# Minibinder design against a polymerase beta nucleotidyltransferase domain-containing protein

The binder covered a surface of helices and loops on its target, a polymerase beta nucleotidyltransferase domain-containing protein. A helix near the target's N-terminus, a loop carrying a glutamate, and the end of a later helix with its following loop offered a mixture of nonpolar side chains, polar groups and exposed backbone.

Target sequence: MKSKSTVYESSLELLKDVARDVFKGENVTVILFGSRGRGDYLETSDMDVGILSKGEVDKSKITLFRERIENSNMPYKVDVVDLSQASKEFTQVVLKEGVIIWES

Starting binder, 92 residues: SAGMTPEERKRRAKELRIEITRVAQYIEFPEELEDPDLEGMTRAELEAELERLLSELYDVAGAEGFEDFYEQFFKGLELYEFIKDLDERKRQ

Structure prediction before any mutation:
Amino acid sequence: MKSKSTVYESSLELLKDVARDVFKGENVTVILFGSRGRGDYLETSDMDVGILSKGEVDKSKITLFRERIENSNMPYKVDVVDLSQASKEFTQVVLKEGVIIWES
Amino acid sequence: SAGMTPEERKRRAKELRIEITRVAQYIEFPEELEDPDLEGMTRAELEAELERLLSELYDVAGAEGFEDFYEQFFKGLELYEFIKDLDERKRQ
Repeated sequence: MKSKSTVYESSLELLKDVARDVFKGENVTVILFGSRGRGDYLETSDMDVGILSKGEVDKSKITLFRERIENSNMPYKVDVVDLSQASKEFTQVVLKEGVIIWES
Repeated sequence: SAGMTPEERKRRAKELRIEITRVAQYIEFPEELEDPDLEGMTRAELEAELERLLSELYDVAGAEGFEDFYEQFFKGLELYEFIKDLDERKRQ
């Protein structure tokens, strides 16, 4: 009996753990958006992750976040977007669709 | 894996983990997923493809890297025993 999807749940926990380690002491919100944020995802869908800064953020931390995921066993493609560099329109889509997965 | 740089091994292992997960989830949840690349394949053909990918991951990531991956993500799937059986065969 499969009582839950362990691949996605384990992947989400990995994202949360990496975000906690990387963004400790920063003022950011990490948002899962796209199909997984909307809830219309396939089990094979990518994980779209937005980083929303509530103040200044050390941009090297966003690079480190990407690197930690790249060096992990993450079994999904993860697309990371720095929302401070995105259009206001795109950021509003992320906020509308998204689910907060980690917040400092 | 012979002749690969560490960076090439890491990149290939990542590609394999993504593809393995894609195939495994399609096998595990056939009524929930649509995948045009896998559509029309029989269960036996899908398992053969999965085994091919897993065997390559074992070669690229080594025994410990291979085990770390499936133990982290696949322990709750019906395919876990299939993957663990392959692991045991590769180690012999």

All structures and effects on binding were computed rather than measured. Each mutant was built on and compared with the template, meaning the best design up to that point. Substitutions always refer to the binder.

## E28K + F73P

E28, in binder helix 1, had no stable target contact, while F73, in helix 3, lay against target S10, S11, N73 and P75. The pair gave a predicted looser binder than the template. No reliable binding arrangement emerged. Proline probably cost both ring packing and helix regularity, although its effect was not separated from that of E28K.

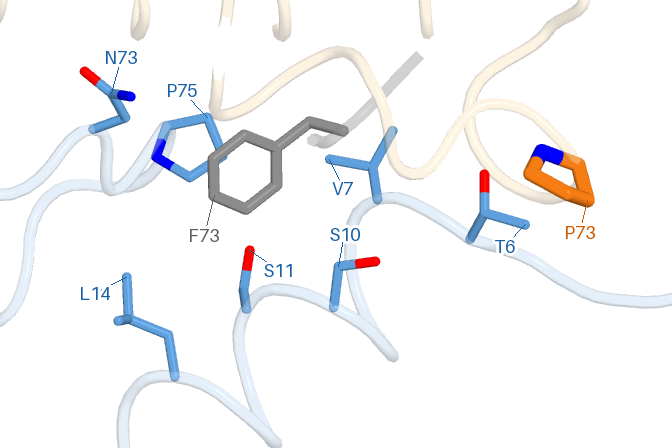
F73P is overlaid on the template's pose near target S10, S11, N73 and P75, with the old side chain gray, the new one orange and target residues blue. Each close-up shows one of several predicted models, with close polar atoms joined by dashes; some don't hold up in repeat predictions, and the text doesn't count them.

## R17I

R17, in binder helix 1, hydrogen-bonded to the backbone of target S72 and rested against N73. Placed in the template, R17I shifted predicted binding very unfavorably. The complex could not be modelled with confidence. An isoleucine side chain cannot donate a hydrogen bond, and apparently nothing in this background made up for the loss.

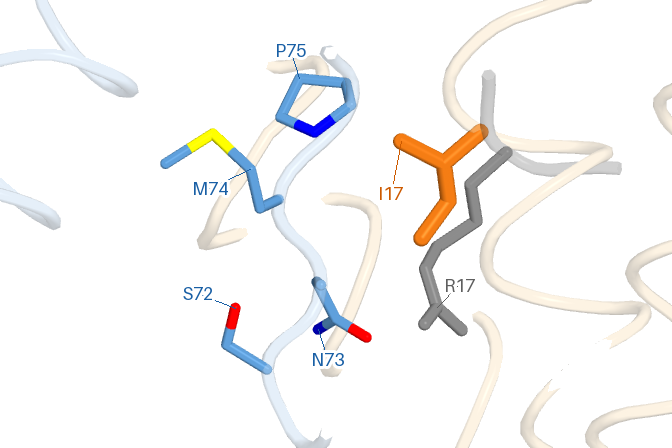
R17I is overlaid on the template's pose beside target S72 to P75.

## K10L + E28H

In binder helix 1, K10 hydrogen-bonded to target N71, whereas E28 had no regular partner. The mutant looked like a worse binder than the template in the prediction. It adopted a different pose, with L10 making no lasting contact and H28 meeting target I100 and hydrogen-bonding to E103. These new contacts came with a changed binding arrangement, so they could not simply be added to the old ones.

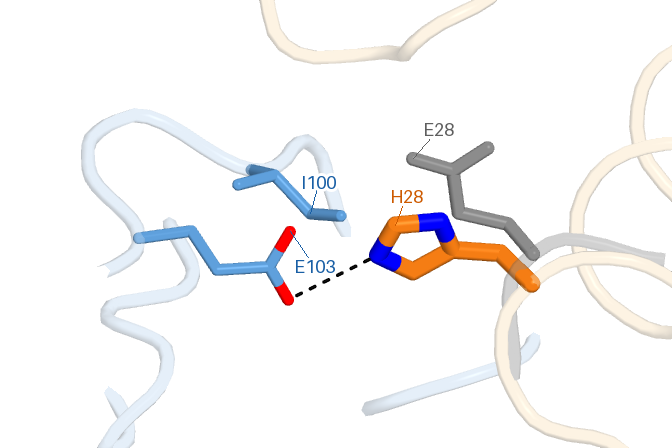
E28H appears near target I100 and E103, with the old binder overlaid on the new pose.

## L77M

L77, in a binder loop, leaned on target V7. With the change to methionine, the modelled hold on the target became tighter. M77 only grazed target T6 and V7. Elsewhere, binder F29 gained contact with target S5, and binder Q25 lost its hydrogen bond to target E43. The flexible methionine may have let the interface settle differently. This mutant became the template.

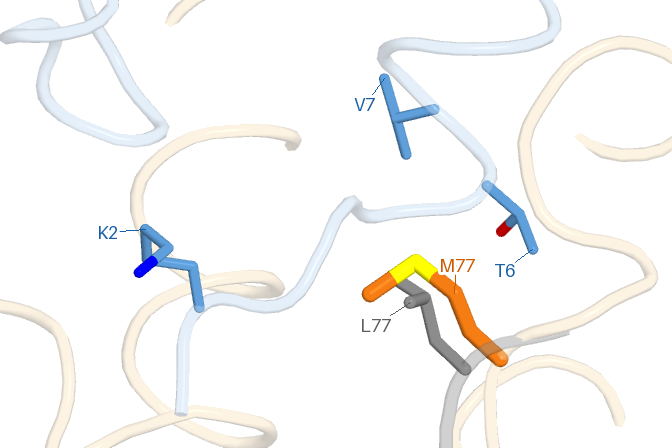
L77M is shown with target K2, T6 and V7.

## F73W

Binder F73 bridged target S10 and S11 in the helix and N73 and P75 in the loop. The computed binding outlook for F73W was strongly negative. No dependable pose was found, suggesting that the larger indole ring did not suit this space despite being aromatic.

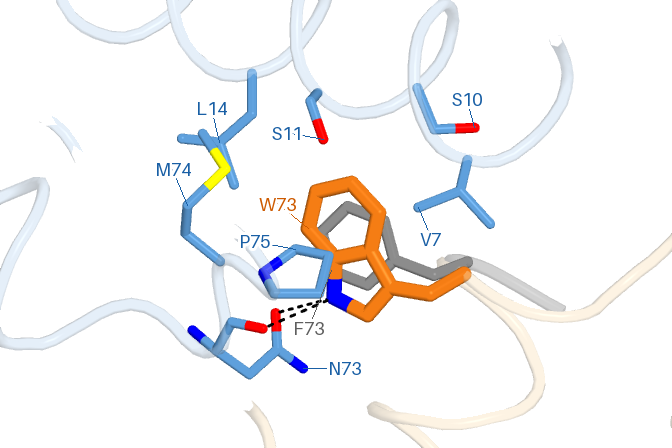
F73W is shown among target S10, S11, N73 and P75.

## Y70K + F73H

In binder helix 3, Y70 lacked a consistent target contact, while F73 spanned the target's helix and loop. With both substitutions in place, the binder was predicted to bind far more loosely. Its placement was uncertain. The more polar histidine may have replaced phenylalanine poorly, and losing Y70 could have disturbed the binder's own packing.

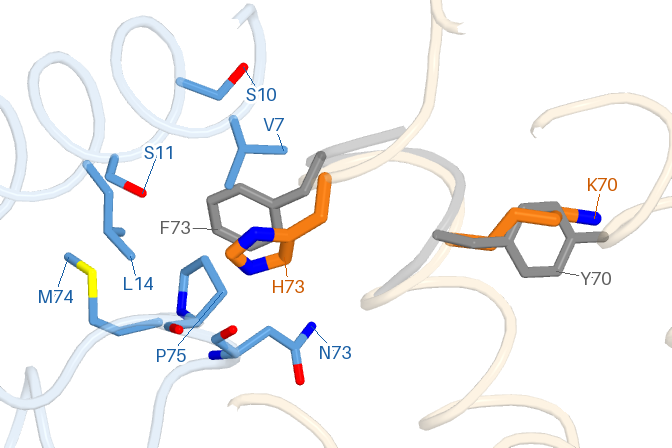
Y70K + F73H is overlaid on the template's pose near target S10, S11, N73 and P75.

## F69A

F69, a helical turn from F73 in the binder, rested on target N73. Evaluation of F69A predicted a much looser binder than the template, with no well-defined pose. Trimming the ring to a methyl group probably uncovered target N73 and may have removed support for binder F73.

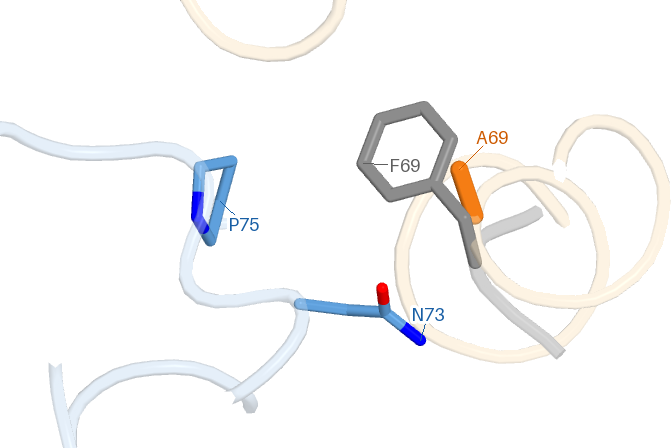
F69A is shown beside target N73 and P75.

## T21Y + F73L

T21, in binder helix 1, touched target P75, which was also a partner of binder F73. As modelled, this mutant looked like a far worse binder than the template. It could not be positioned reliably. Tyrosine may have crowded the proline, or leucine may have failed to replace a flat ring.

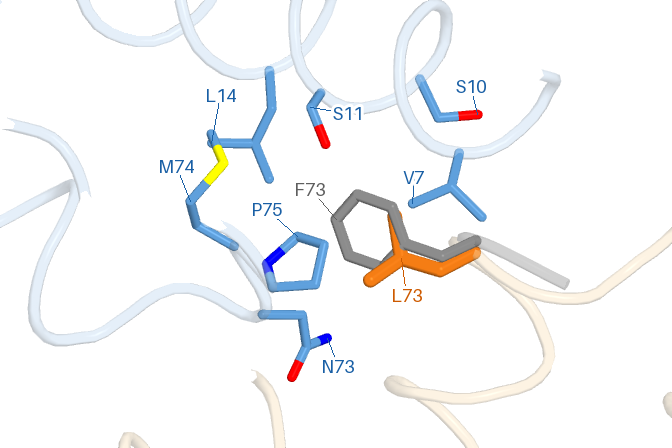
F73L is shown with target S10, S11, N73 and P75.

## I18Q + L33Y

I18, in binder helix 1, contacted target Y76 and K77, and L33, in a binder loop, contacted target E43. The paired change left the predicted hold much looser. No trustworthy pose was available to explain it, although adding polarity at one packing position and bulk at another were both plausible costs.

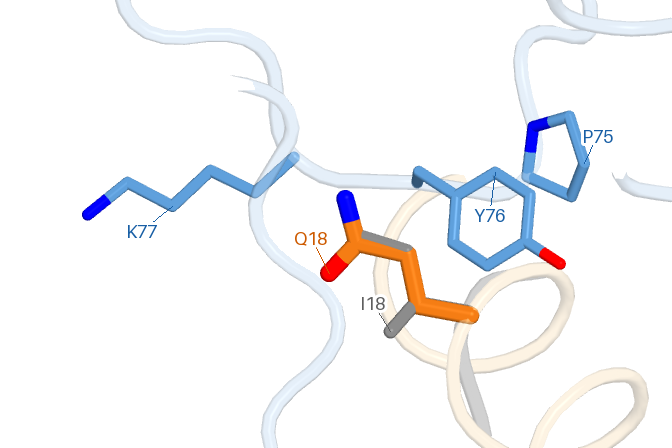
I18Q is shown beside target P75, Y76 and K77.

## R17I + Q25L

In binder helix 1, R17 bonded to the backbone of target S72 and touched N73, while Q25 lay against target E43 and hydrogen-bonded to Y76. The computed outlook for this pair was positive, and it became the template.

I17 only brushed target N73, M74 and P75, but L25 nestled among target V7, E43, T44 and Y76. Binder K14 gained hydrogen bonds to the backbone of target I69, S72 and M74. Since R17I alone had fared badly, leucine packing plausibly compensated for it. However, Q25L was never tested alone, and the background now also included M77.

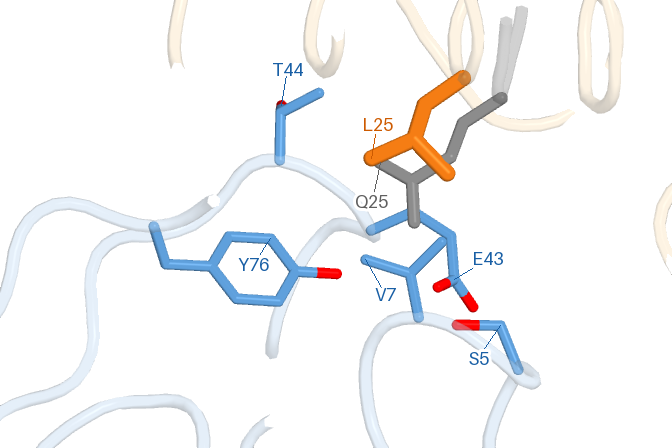
Q25L is shown among target V7, E43, T44 and Y76.

## Q72R

Q72, in binder helix 3, hydrogen-bonded through its backbone to target S10. With arginine there, the binder was expected to bind about as before. R72 kept the backbone bond, reached target L14 and formed a salt bridge with target D17. The cost of desolvating and ordering a long charged side chain may have cancelled these gains. The template kept Q72.

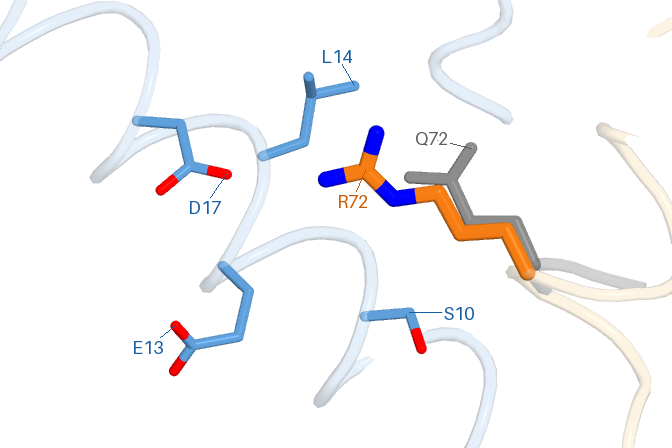
Q72R is shown with target S10, L14 and D17.

## I18R + F29E

Binder I18 touched target Y76, and F29, in a binder loop, covered target S5 and E43. The resulting binder was predicted to be far looser than the template. R18 lay against target K77, and E29 had no stable partner. Binder K14 lost its bonds to target I69 and M74, and binder L25 lost contact with target Y76, although binder I17 gained packing with target P75. Both substitutions put charge near a like-charged target residue, which probably compounded the loss of nonpolar contact.

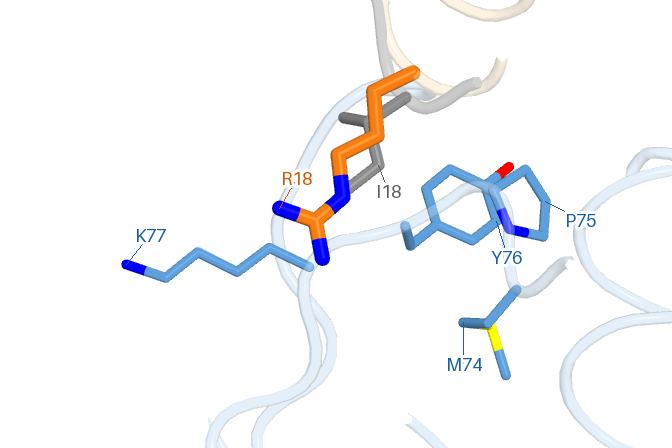
I18R is shown beside target M74 to K77.

## E32K + F69R

E32, in a binder loop, sat near the like charge of target E43, while binder F69 lay on target N73 and P75. In the template, these substitutions moved predicted binding sharply downward. K32 merely skimmed target L42, and R69 touched and hydrogen-bonded to target N73. Binder L25 and F74 lost their respective contacts with target E43 and V7. Any relief of repulsion was apparently outweighed by poorer packing.

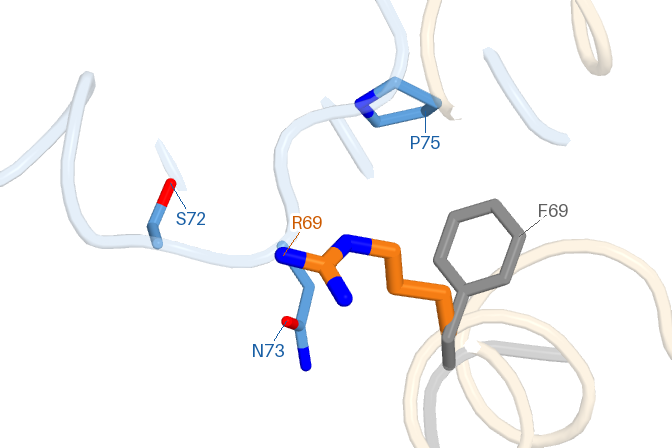
F69R is shown with target S72, N73 and P75.

## L25V + L33V

Binder L25 contacted target V7, E43, T44 and Y76, and binder L33 lay along target L42, E43 and T44. The double valine mutant looked like a worse binder in the calculation. V25 retained only target E43, and V33 only target T44. Binder E32 and E34 made new contacts with that target loop, but these seemingly did not offset valine's shorter reach.

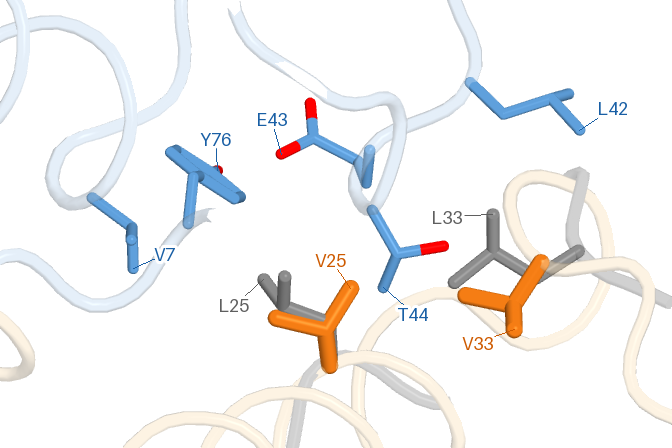
L25V + L33V is shown with target V7, L42, E43, T44 and Y76.

## L25E

Binder L25 occupied the patch formed by target V7, E43, T44 and Y76. Changing it to glutamate made the modelled hold far looser. The pose shifted, with E25 touching target S5 and bonding to the backbone of T6. Among other rearrangements, binder K10 lost its bond to target N71, and binder T21 left target P75. A carboxylate was probably unwelcome in a partly nonpolar site beside target E43.

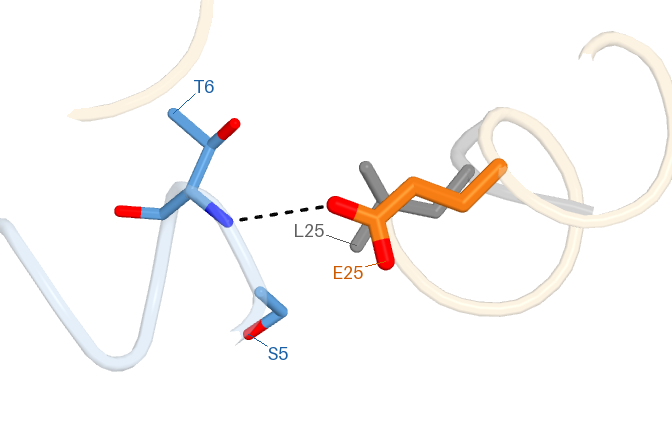
L25E appears near target S5 and T6, with the old binder overlaid on the new pose.

## K14Y + G76F

K14, in binder helix 1, bonded to the backbone of target I69, S72 and M74, while G76, in a binder loop, scarcely reached target T6. The predicted outlook was strongly negative, and no convincing pose emerged. Tyrosine probably could not replace lysine's ammonium group among the backbone carbonyls, and phenylalanine may have strained the glycine loop.

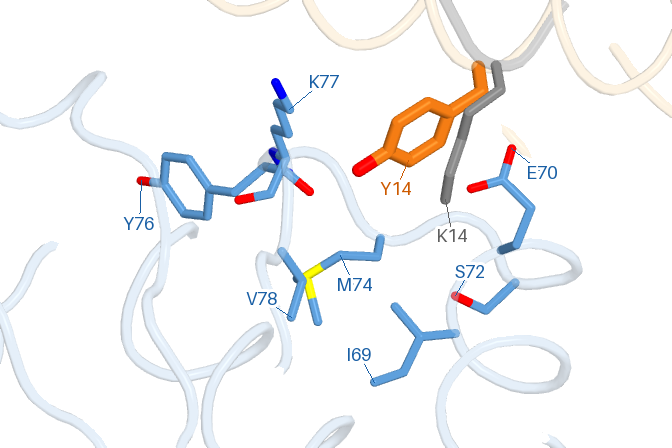
K14Y is overlaid on the template's pose near target I69, S72 and M74.

## F29L + L33E

Binder F29 rested on target S5 and E43, and binder L33 on target L42, E43 and T44. Once both were replaced, the binder was computed to bind more loosely. L29 kept only target E43, and E33 hydrogen-bonded to that residue's backbone. The polar bond appeared to be a poor exchange for broad packing.

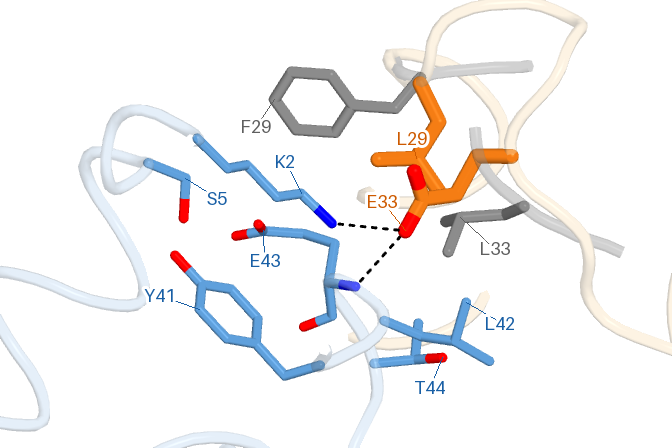
F29L + L33E is shown with target S5, L42, E43 and T44.

## A48R + E67K

Neither A48, in binder helix 2, nor E67, in helix 3, made a persistent target contact. This pair yielded a predicted tighter binder than the template and was carried forward.

The new side chains had no stable target partners either. Binder I17 settled against target N73 and P75, and binder M77 against target T6. Meanwhile, binder I18, R22 and F69 lost contact with target Y76, T44 and P75, respectively. These exchanges did not clearly explain the gain, which may have involved overall charge or helix stability.

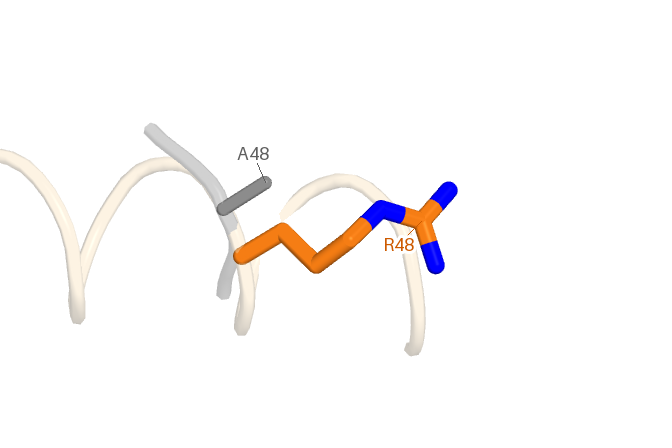
A48R is shown with no target residue close enough to draw.

## K14I + M77N

Binder K14 engaged the backbone of target I69, S72 and M74, and binder M77 lay against target T6 and V7. Introduced into the template, the pair shifted predicted binding very unfavorably. The pose was unresolved. Removing lysine's hydrogen bonds and placing a short polar residue beside target V7 could each have contributed.

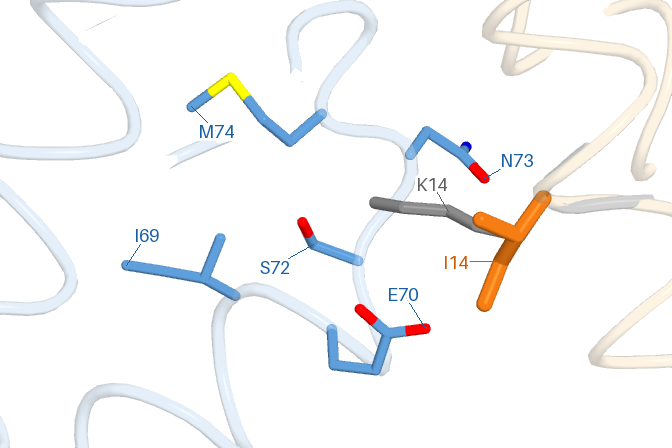
K14I is overlaid on the template's pose near target I69, S72 and M74.

## The final design and what the target wanted

The best design carried R17I + Q25L + A48R + E67K + L77M. It was predicted to bind far better than the starting binder, and its interface was modelled with confidence.

Final sequence: SAGMTPEERKRRAKELIIEITRVALYIEFPEELEDPDLEGMTRAELERELERLLSELYDVAGAEGFKDFYEQFFKGMELYEFIKDLDERKRQ

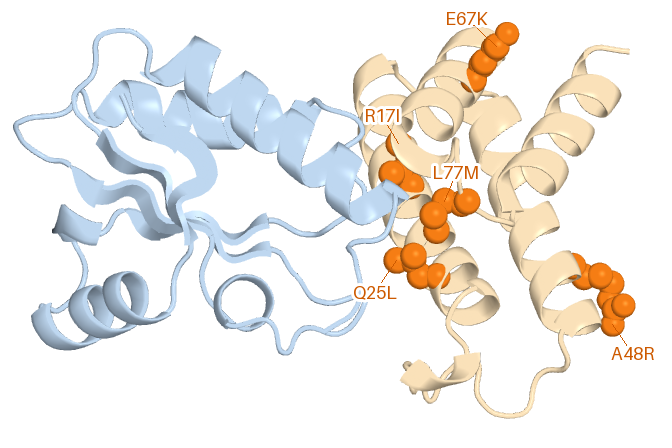
The final complex is shown with the target pale blue, the binder pale orange and side chains that differ from the start as orange spheres.

The predictions favored hydrogen-bond donors at the end of the target's later helix, with binder K14 meeting the backbone of target I69, S72 and M74, and binder K10 meeting target N71. Around target N73 and P75, they favored phenylalanine at binder positions 69 and 73, each supported by a single substitution. Binder I17 and T21 completed this patch, although isoleucine was favored only in a background containing L25 and M77.

Along target L42 to T44, the predictions favored nonpolar side chains with sufficient reach, namely binder L25, F29 and L33. Beside target T6 and V7, methionine was preferred to leucine at binder position 77.

The predictions disfavored a negative charge at binder position 25, truncation at 69 and a larger ring at 73. Mutants that replaced binder K10 or K14, or put charge at 18, 29, 33 or 69, also fared worse, although those substitutions came in pairs and their individual costs remained uncertain. Overall, the predictions favored preserving close nonpolar packing and the lysine hydrogen bonds over adding new polar contacts.